The target is ribosomal RNA small subunit methyltransferase G.

Target sequence: MGEFERLRFLLEQKGISLSPDKWARLEAYKSLLLLWGNRFALVSRRDLREGLEKHFADSLLISPYIAGQHVLDLGSGAGFPGIPLAIVLDDKRFTLIESRKKKCAFLREVRRELGLENIEVVNARWEDLEYEADIALARATGGVEKLLDELPHLLKKGGYLLLYSADKRLDLRPERIETIENPYRPAPFYLLFIRRD

Starting nanobody, numbered sequentially along the chain rather than by an antibody scheme: QVQLQESGGGLVQAGGSLRLSCAASGTGYRMLPPGWYRQAPGKEREFVAAIFRSGFADYADSVKGRFTISRDNAKNTVYLQMNSLKPEDTAVYYCAVIMLNLVELRAGLYWGQGTQVTVSS

Predicted structure:
Amino acid sequence: MGEFERLRFLLEQKGISLSPDKWARLEAYKSLLLLWGNRFALVSRRDLREGLEKHFADSLLISPYIAGQHVLDLGSGAGFPGIPLAIVLDDKRFTLIESRKKKCAFLREVRRELGLENIEVVNARWEDLEYEADIALARATGGVEKLLDELPHLLKKGGYLLLYSADKRLDLRPERIETIENPYRPAPFYLLFIRRD
Amino acid sequence: QVQLQESGGGLVQAGGSLRLSCAASGTGYRMLPPGWYRQAPGKEREFVAAIFRSGFADYADSVKGRFTISRDNAKNTVYLQMNSLKPEDTAVYYCAVIMLNLVELRAGLYWGQGTQVTVSS
Repeated sequence: MGEFERLRFLLEQKGISLSPDKWARLEAYKSLLLLWGNRFALVSRRDLREGLEKHFADSLLISPYIAGQHVLDLGSGAGFPGIPLAIVLDDKRFTLIESRKKKCAFLREVRRELGLENIEVVNARWEDLEYEADIALARATGGVEKLLDELPHLLKKGGYLLLYSADKRLDLRPERIETIENPYRPAPFYLLFIRRD
Repeated sequence: QVQLQESGGGLVQAGGSLRLSCAASGTGYRMLPPGWYRQAPGKEREFVAAIFRSGFADYADSVKGRFTISRDNAKNTVYLQMNSLKPEDTAVYYCAVIMLNLVELRAGLYWGQGTQVTVSS
């Protein structure tokens, strides 16, 4: 049955059409989250009650904005947005950075079980790492200013932090702001483009 | 089509052991990380154990050190070895498996019909 049928329809309205093998992998990932998610705080009790489609939509709606070849998912957690994006953008390389050992074990199993050859899982704090990626993905939380200080160690010059935020955060001087309308949520949120000079 | 065959339950005295098994079948399907849940009368279904293909396993705190989950990947079978059983382990035990078929492009979470385990004092 089309558990993602509403999501598929909404994505197609936005010009995002996925092949059936990508849908099968997304469904398998959802099943892994349903079976494992509550054990590691990967999904909330509300998520189990309401469904996970809101998180998939959050992830997949930003796929048109992912430029370049190497993407970091900072504090990947359960794998949103990194896993859905890696399934869909199978020609790009994703590095999922997560500090919690058990969460990394889950992410590595997802990679293995779904044959996601374009994913690497790194059990570390992103503050301790060095990369020259094109894109870094993160959520706006406390301490975002420290993340901005670390961009020279994570991104190539001219690369971008794409930051999920409830607010436009003009204090961060984003080069670009996109409003993300997710019908599974009561309000839109913003994707902030912050360039590494 | 996916079919699950559960076995190994029954009545046992406290301190005893049981071994549950759950064999998943279906042409072209691969078993993703399976697990066991249980449900005592009047209570919500609760997690017992799950195991990755790599062998990494997780357990509910109430069963750690007493239960061991394992899998036979060639047979698409998951096992739950239950030692030092207590009356509070009395429940219906459900196998939960995720099956993926990349040829037919299908995936899903499947539940066994349940296996009664009764531990008498």

All structures here are computed rather than measured, and each change in binding reflects how a model rates that variant's interface.

## Step 1: Leu32 and Leu100

According to the structural model, swapping leucine 32 to isoleucine in CDR1 and leucine 100 to glycine in CDR3 greatly decreases binding. In the starting design, the binder's Leu32 rests against the target's Leu32 and Glu113, while its Leu100 only grazes Ala24, Ala28, Glu113 and Leu114. The variant cannot be placed reliably on the target. Isoleucine branches closer to the backbone and glycine loosens a loop, so either could be responsible. The starting design remains the template for the next swaps.

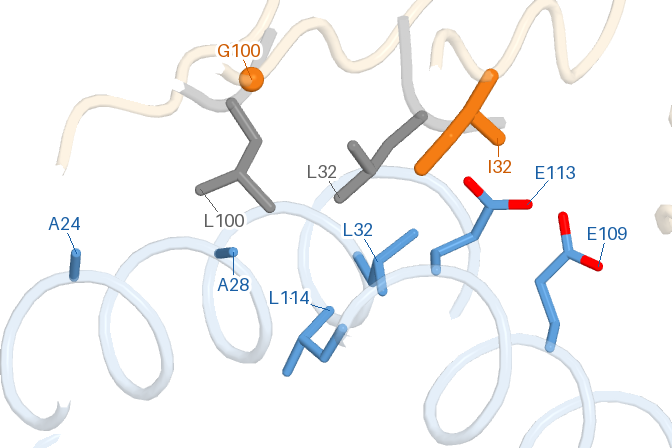
Leucine 32 to isoleucine and leucine 100 to glycine near the target's Ala28, Leu32 and Glu113, with old side chains gray, new ones orange and target residues blue. The close-ups each come from a single predicted structure, whose polar contacts are dashed; the discussion ignores those that don't recur across predictions.

## Step 2: Pro33 and Pro34

Swapping proline 33 to valine and proline 34 to glycine, both in CDR1, yields a binder predicted to grip the target far more firmly than the template does. Pro33 lies against the target's Leu32, Trp36 and Glu113. Valine keeps the first two and trades Glu113 for Leu35, a more natural partner for a nonpolar side chain. Position 34 makes no lasting contact before or after.

Elsewhere, the binder's Phe52 gains the target's Leu32 and Glu113, and Phe56 reaches Glu109, although some contacts from Arg30, Leu32 and Leu102 of the binder disappear. Removing consecutive rigid prolines may let the loops settle better, but neither swap can be credited alone. This variant becomes the template.

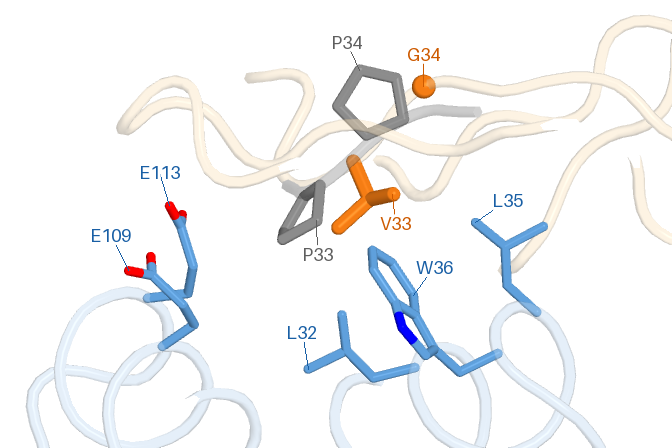
Proline 33 to valine and proline 34 to glycine, with the target's Leu32, Leu35, Trp36 and Glu113.

## Step 3: Asp58

Basically, swapping aspartate 58 to leucine in CDR2 pushes predicted binding sharply downward. Asp58 hydrogen-bonds to the target's Trp36 and forms a salt bridge with Arg39, lying close against both. Leucine is similar in size but can make neither polar interaction, and the model finds no dependable arrangement for the complex. The site appears to need more than a side chain that fills the space. The template keeps Asp58.

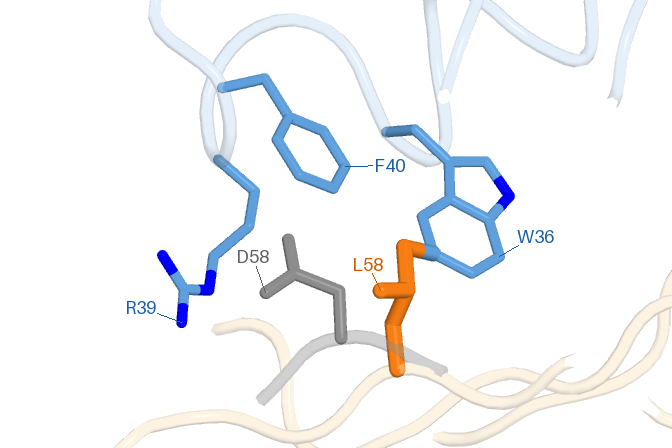
Aspartate 58 to leucine beside the target's Trp36, Arg39 and Phe40.

## Step 4: Leu32 and Asp58

In the model, swapping leucine 32 to phenylalanine and aspartate 58 to glycine strongly decreases binding. The binder's Leu32 only brushes the target in this template, whereas phenylalanine sits against the target's Leu32 and Glu113. Gly58, however, gives up the hydrogen bond and salt bridge and just skims Trp36 and Phe40. The binder's Ala107 also slips off Glu27. Given step 3, losing the aspartate is the likelier cause, and any merit of the phenylalanine stays hidden. Both swaps are dropped.

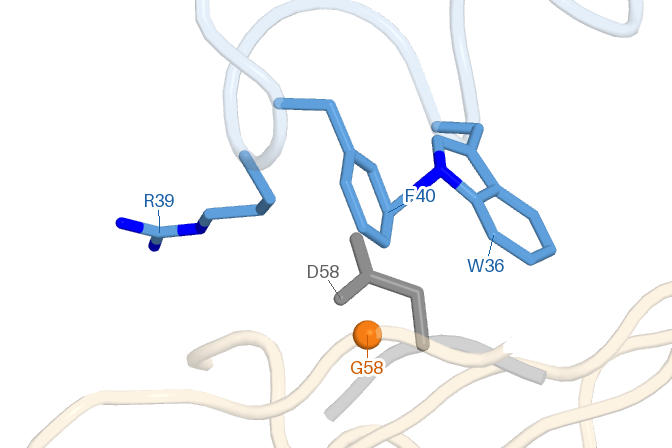
Aspartate 58 to glycine, with the target's Trp36, Arg39 and Phe40.

## Step 5: Ala50 and Phe52

Swapping alanine 50 to threonine and phenylalanine 52 to leucine, both in CDR2, yields a binder expected to hold the target much less firmly. Ala50 touches the target's Trp36, and Phe52 spreads across Leu32, Trp36, Phe106, Glu109 and Glu113, bridging two helical stretches. No trustworthy placement emerges for the variant. Leucine lacks the broad, flat ring that spans this surface, while threonine adds bulk and a hydroxyl beside Trp36. Either could do the damage, and the template is unchanged.

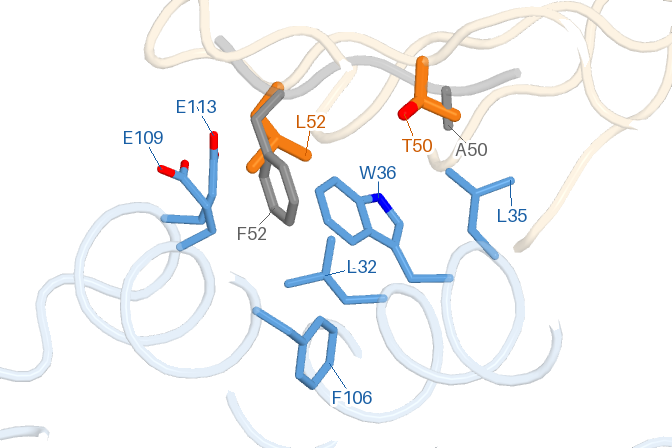
Phenylalanine 52 to leucine and alanine 50 to threonine, with the target's Leu32, Trp36, Phe106 and Glu113.

## Step 6: Val33 and Gly108

Swapping valine 33 to methionine and glycine 108 to histidine pushes computed binding a long way down. Val33 nestles against the target's Leu32, Leu35 and Trp36, while Gly108, in CDR3, only grazes Ser31. The variant's position on the target is too uncertain to read contacts from. Both side chains grow, so crowding is plausible at either site. Neither swap is kept.

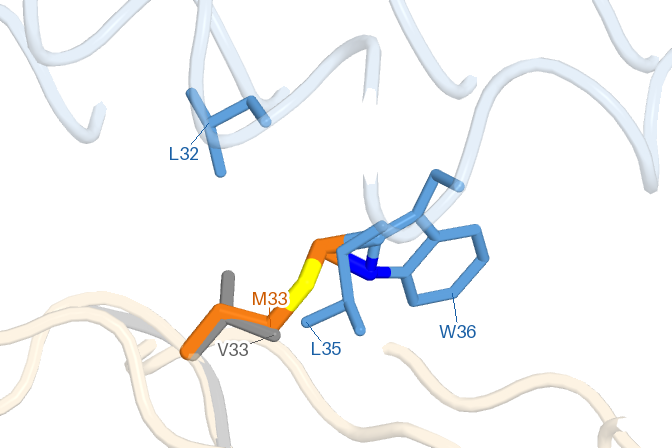
Valine 33 to methionine against the target's Leu32, Leu35 and Trp36.

## Step 7: Ala50

According to the structural model, swapping alanine 50 to serine greatly decreases binding. Serine keeps alanine's contact with the target's Trp36 and adds a hydrogen bond to it. Meanwhile, the binder's Asp58 loses its own hydrogen bond to Trp36, and Phe52 loses touch with the target's Phe106.

A tryptophan side chain has a single NH to donate, so the new hydroxyl may be competing with Asp58 for it. An added hydrogen bond need not help if it displaces an existing one. Ala50 stays.

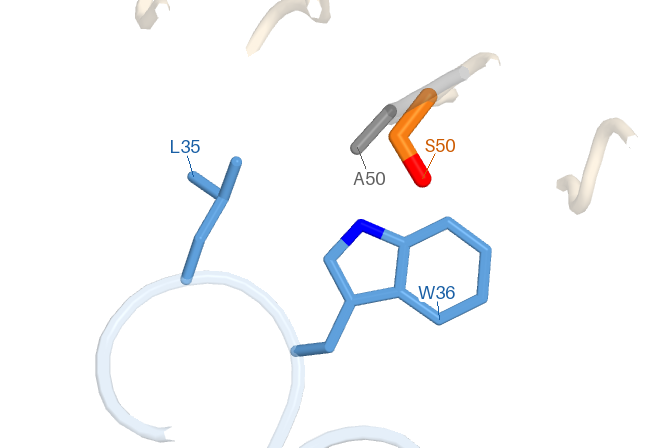
Alanine 50 to serine beside the target's Leu35 and Trp36.

## Step 8: Ala50 and Ile98

Swapping alanine 50 to serine and isoleucine 98 to arginine yields a binder with a far weaker predicted grip than the template. Ile98, in CDR3, covers the target's Ser31, Leu32 and Leu35, a largely nonpolar patch that should be a poor home for a long, charged side chain. The model cannot settle on a bound position. Because serine 50 is already very costly alone, the arginine's share is unclear. The template stands.

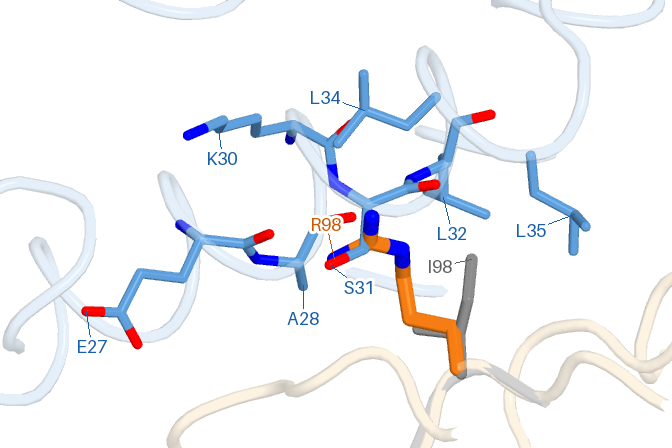
Isoleucine 98 to arginine, with the variant laid onto the earlier design's pose near the target's Ser31, Leu32 and Leu35.

## Step 9: Leu102 and Leu105

Basically, swapping leucine 102 to serine and leucine 105 to lysine, both in CDR3, pushes predicted binding upward. Position 102 has no persistent target contact in either form. Leu105 leans on the target's Pro20 and Asp21, and lysine preserves both contacts while adding a salt bridge to Asp21. The binder's Leu32 also regains its contact with Glu113.

Lysine seems suited to this spot because its hydrocarbon stem can stand in for leucine while its tip meets the acid. That is the most visible explanation, though Ser102 may contribute. Both swaps enter the template.

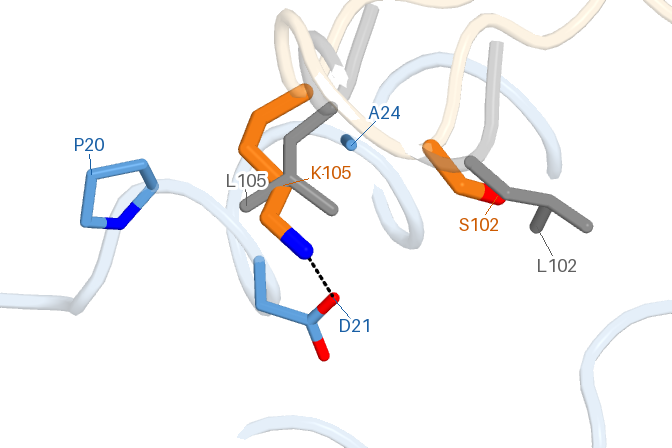
Leucine 105 to lysine and leucine 102 to serine, with the target's Pro20, Asp21 and Ala24.

## Step 10: Phe52 and Ala107

In the model, swapping phenylalanine 52 to glutamate and alanine 107 to asparagine decreases binding severely. Phe52 here contacts the target's Leu32, Trp36, Glu109 and Glu113. Ala107, in CDR3, sits against Glu27 and Ala28 and hydrogen-bonds to Glu27 through its backbone. The variant has no reliable docked structure. Glutamate would remove the ring and put a negative charge among the target's own glutamates, and asparagine may be too large for alanine's place. Their effects cannot be separated, and both are discarded.

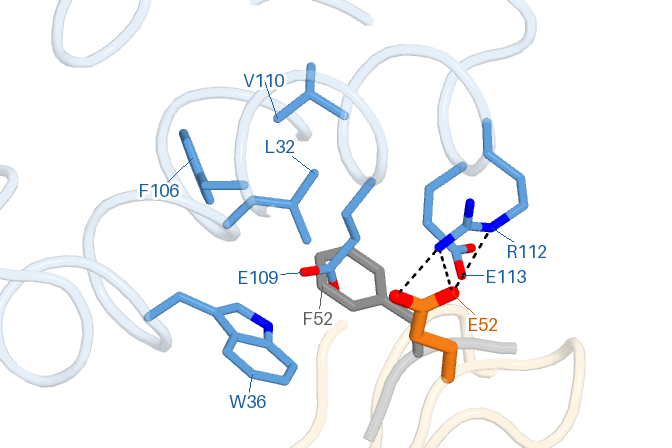
Phenylalanine 52 to glutamate among the target's Leu32, Trp36, Glu109 and Glu113.

## Step 11: Asp58

Swapping aspartate 58 to glutamate yields a binder predicted to grip less firmly than the template. Glutamate touches the target's Trp36 and Phe40 but makes neither the hydrogen bond to Trp36 nor the salt bridge to Arg39. The binder's Arg53 gains a backbone hydrogen bond to Glu113, while Ala107 loses its bond to Glu27 and Leu32 drifts off Glu113.

The charge is the same, so the extra carbon probably carries the carboxylate out of position. Together with the leucine and glycine variants, this suggests that both charge and reach matter. Asp58 is retained.

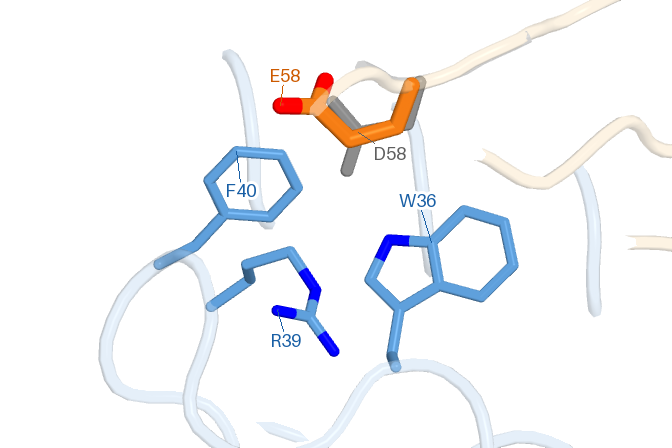
Aspartate 58 to glutamate near the target's Trp36, Arg39 and Phe40.

## Step 12: Gly108

Swapping glycine 108 to glutamine pushes modelled binding downward. Like glycine, glutamine only brushes the target's Ser31, and it adds a faint touch on Glu3. The binder's Arg106 gains a salt bridge with Glu27, but its Leu32, Tyr37 and Lys105 lose close contact with the target's Glu113, Leu35 and Pro20, respectively. Such scattered changes suggest that a side chain here shifts the whole fit, which would also be consistent with the histidine variant in step 6. The template keeps glycine.

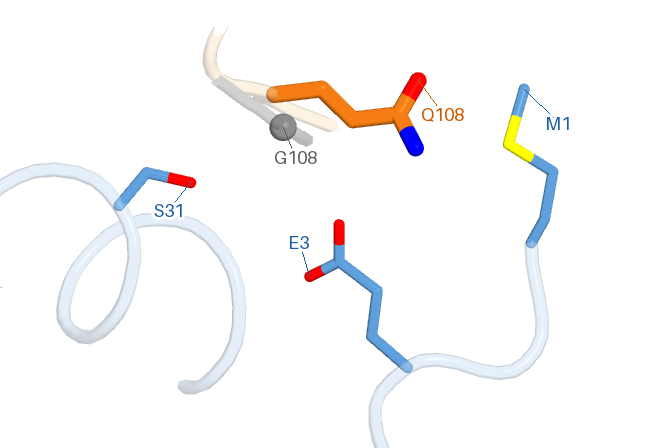
Glycine 108 to glutamine, with the target's Met1, Glu3 and Ser31.

## Step 13: Ser54 and Phe56

According to the structural model, swapping serine 54 to aspartate and phenylalanine 56 to tryptophan, both in CDR2, decreases binding. Ser54 hydrogen-bonds to the target's Glu109. Aspartate exchanges that for a salt bridge with Arg112, but brings its negative charge close to Glu113. Phe56 rests on the target's Ala105 and Glu109, whereas tryptophan lies against Trp36.

The binder's Phe47 also moves onto Trp36, while Val33 and Ala50 lose it and Leu32 loses Glu113. Charge repulsion and a rearrangement around Trp36 are both plausible costs. Neither swap is carried forward.

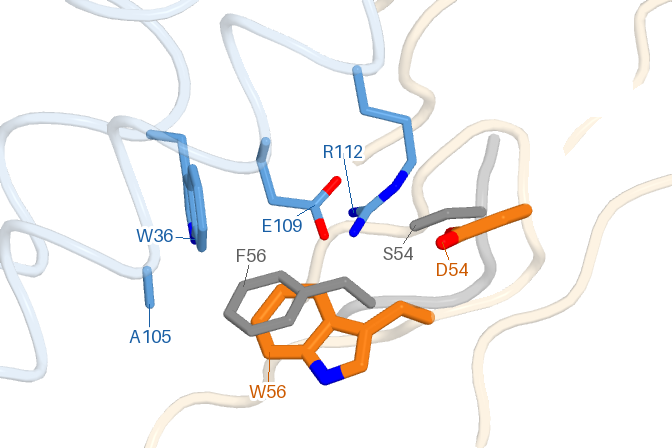
Serine 54 to aspartate and phenylalanine 56 to tryptophan, with the target's Trp36, Ala105, Glu109 and Arg112.

## Step 14: Tyr59 and Ala96

Swapping tyrosine 59 to glutamine in CDR2 and alanine 96 to tyrosine in CDR3 yields a binder expected to grip far less firmly. Tyr59 hydrogen-bonds to the target's Arg39 through its backbone, which glutamine could in principle do too. Ala96 lightly touches the target's Leu35, and there may be no room for a tyrosine ring. The model gives no convincing complex, so the contacts cannot settle the cause. The template is unchanged.

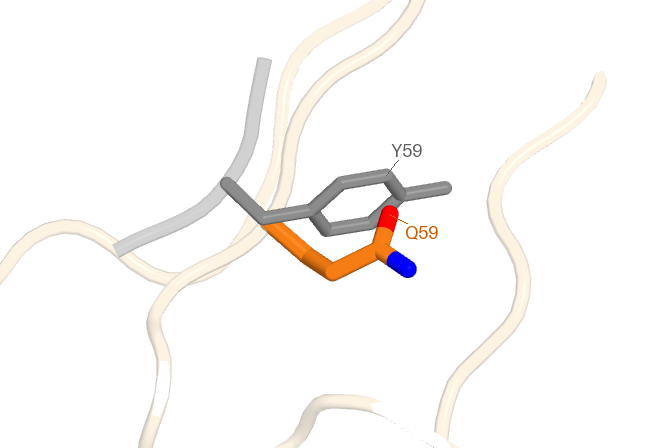
Tyrosine 59 to glutamine, with no target residue close enough to be drawn.

## Step 15: Val33

Basically, swapping valine 33 to alanine pushes predicted binding upward. Alanine gives up valine's contacts with the target's Leu32 and Leu35 but keeps Trp36, and its backbone now hydrogen-bonds to Glu113. The binder's Ala50 picks up Leu35, and Arg53 gains a backbone hydrogen bond to Glu113. The smaller side chain probably lets CDR1 and CDR2 draw closer to the target, a reading that also fits the poor showing of the methionine variant. This swap is kept.

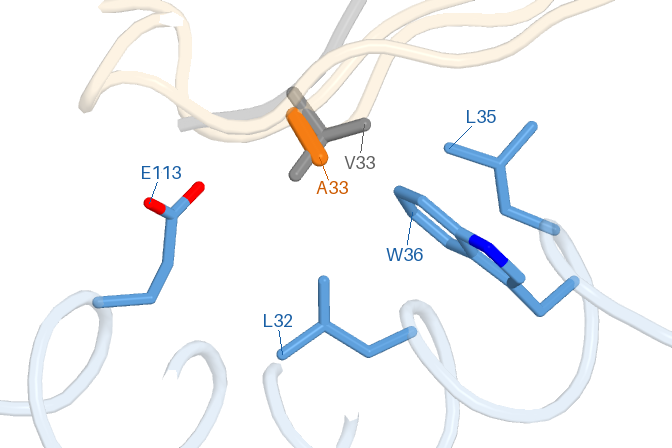
Valine 33 to alanine, with the target's Leu32, Leu35, Trp36 and Glu113.

## What the target wants

The best design overall comes from step 15 and differs from the start by Ala33, Gly34, Ser102 and Lys105. It is predicted to bind far better than the starting nanobody, with a confidently modelled interface.

Final sequence: QVQLQESGGGLVQAGGSLRLSCAASGTGYRMLAGGWYRQAPGKEREFVAAIFRSGFADYADSVKGRFTISRDNAKNTVYLQMNSLKPEDTAVYYCAVIMLNSVEKRAGLYWGQGTQVTVSS

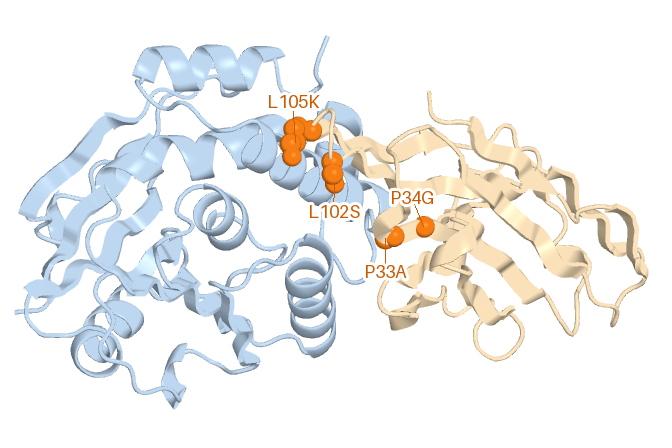
The whole final complex, with the target pale blue, the binder pale orange and the side chains that differ from the start as orange spheres.

The predictions favor a close fit around the target's Leu32, Leu35 and Trp36. On the binder, that means small nonpolar residues at 33 and 50, with the broad ring of Phe52 and the hydrophobic Ile98 alongside, though those last two were only ever changed together with other residues. A CDR1 without the proline pair is preferred, as is glycine at 108.

Polar contacts are favored where they fit precisely. The clearest case is the binder's Asp58, which reaches both Trp36 and Arg39 on the target. The best model also pairs the binder's Lys105 with Asp21 and its neutral Ser54 with Glu109, while the backbones of Ala33 and Arg53 bond to Glu113.

The predictions argue against a hydroxyl at binder position 50, a longer or uncharged residue at 58, and added bulk at 108. Less directly, they disfavor a large residue at 33 and negative charge near the target's Glu109 and Glu113. A new hydrogen bond or salt bridge appears worthwhile only when the surrounding contacts survive it.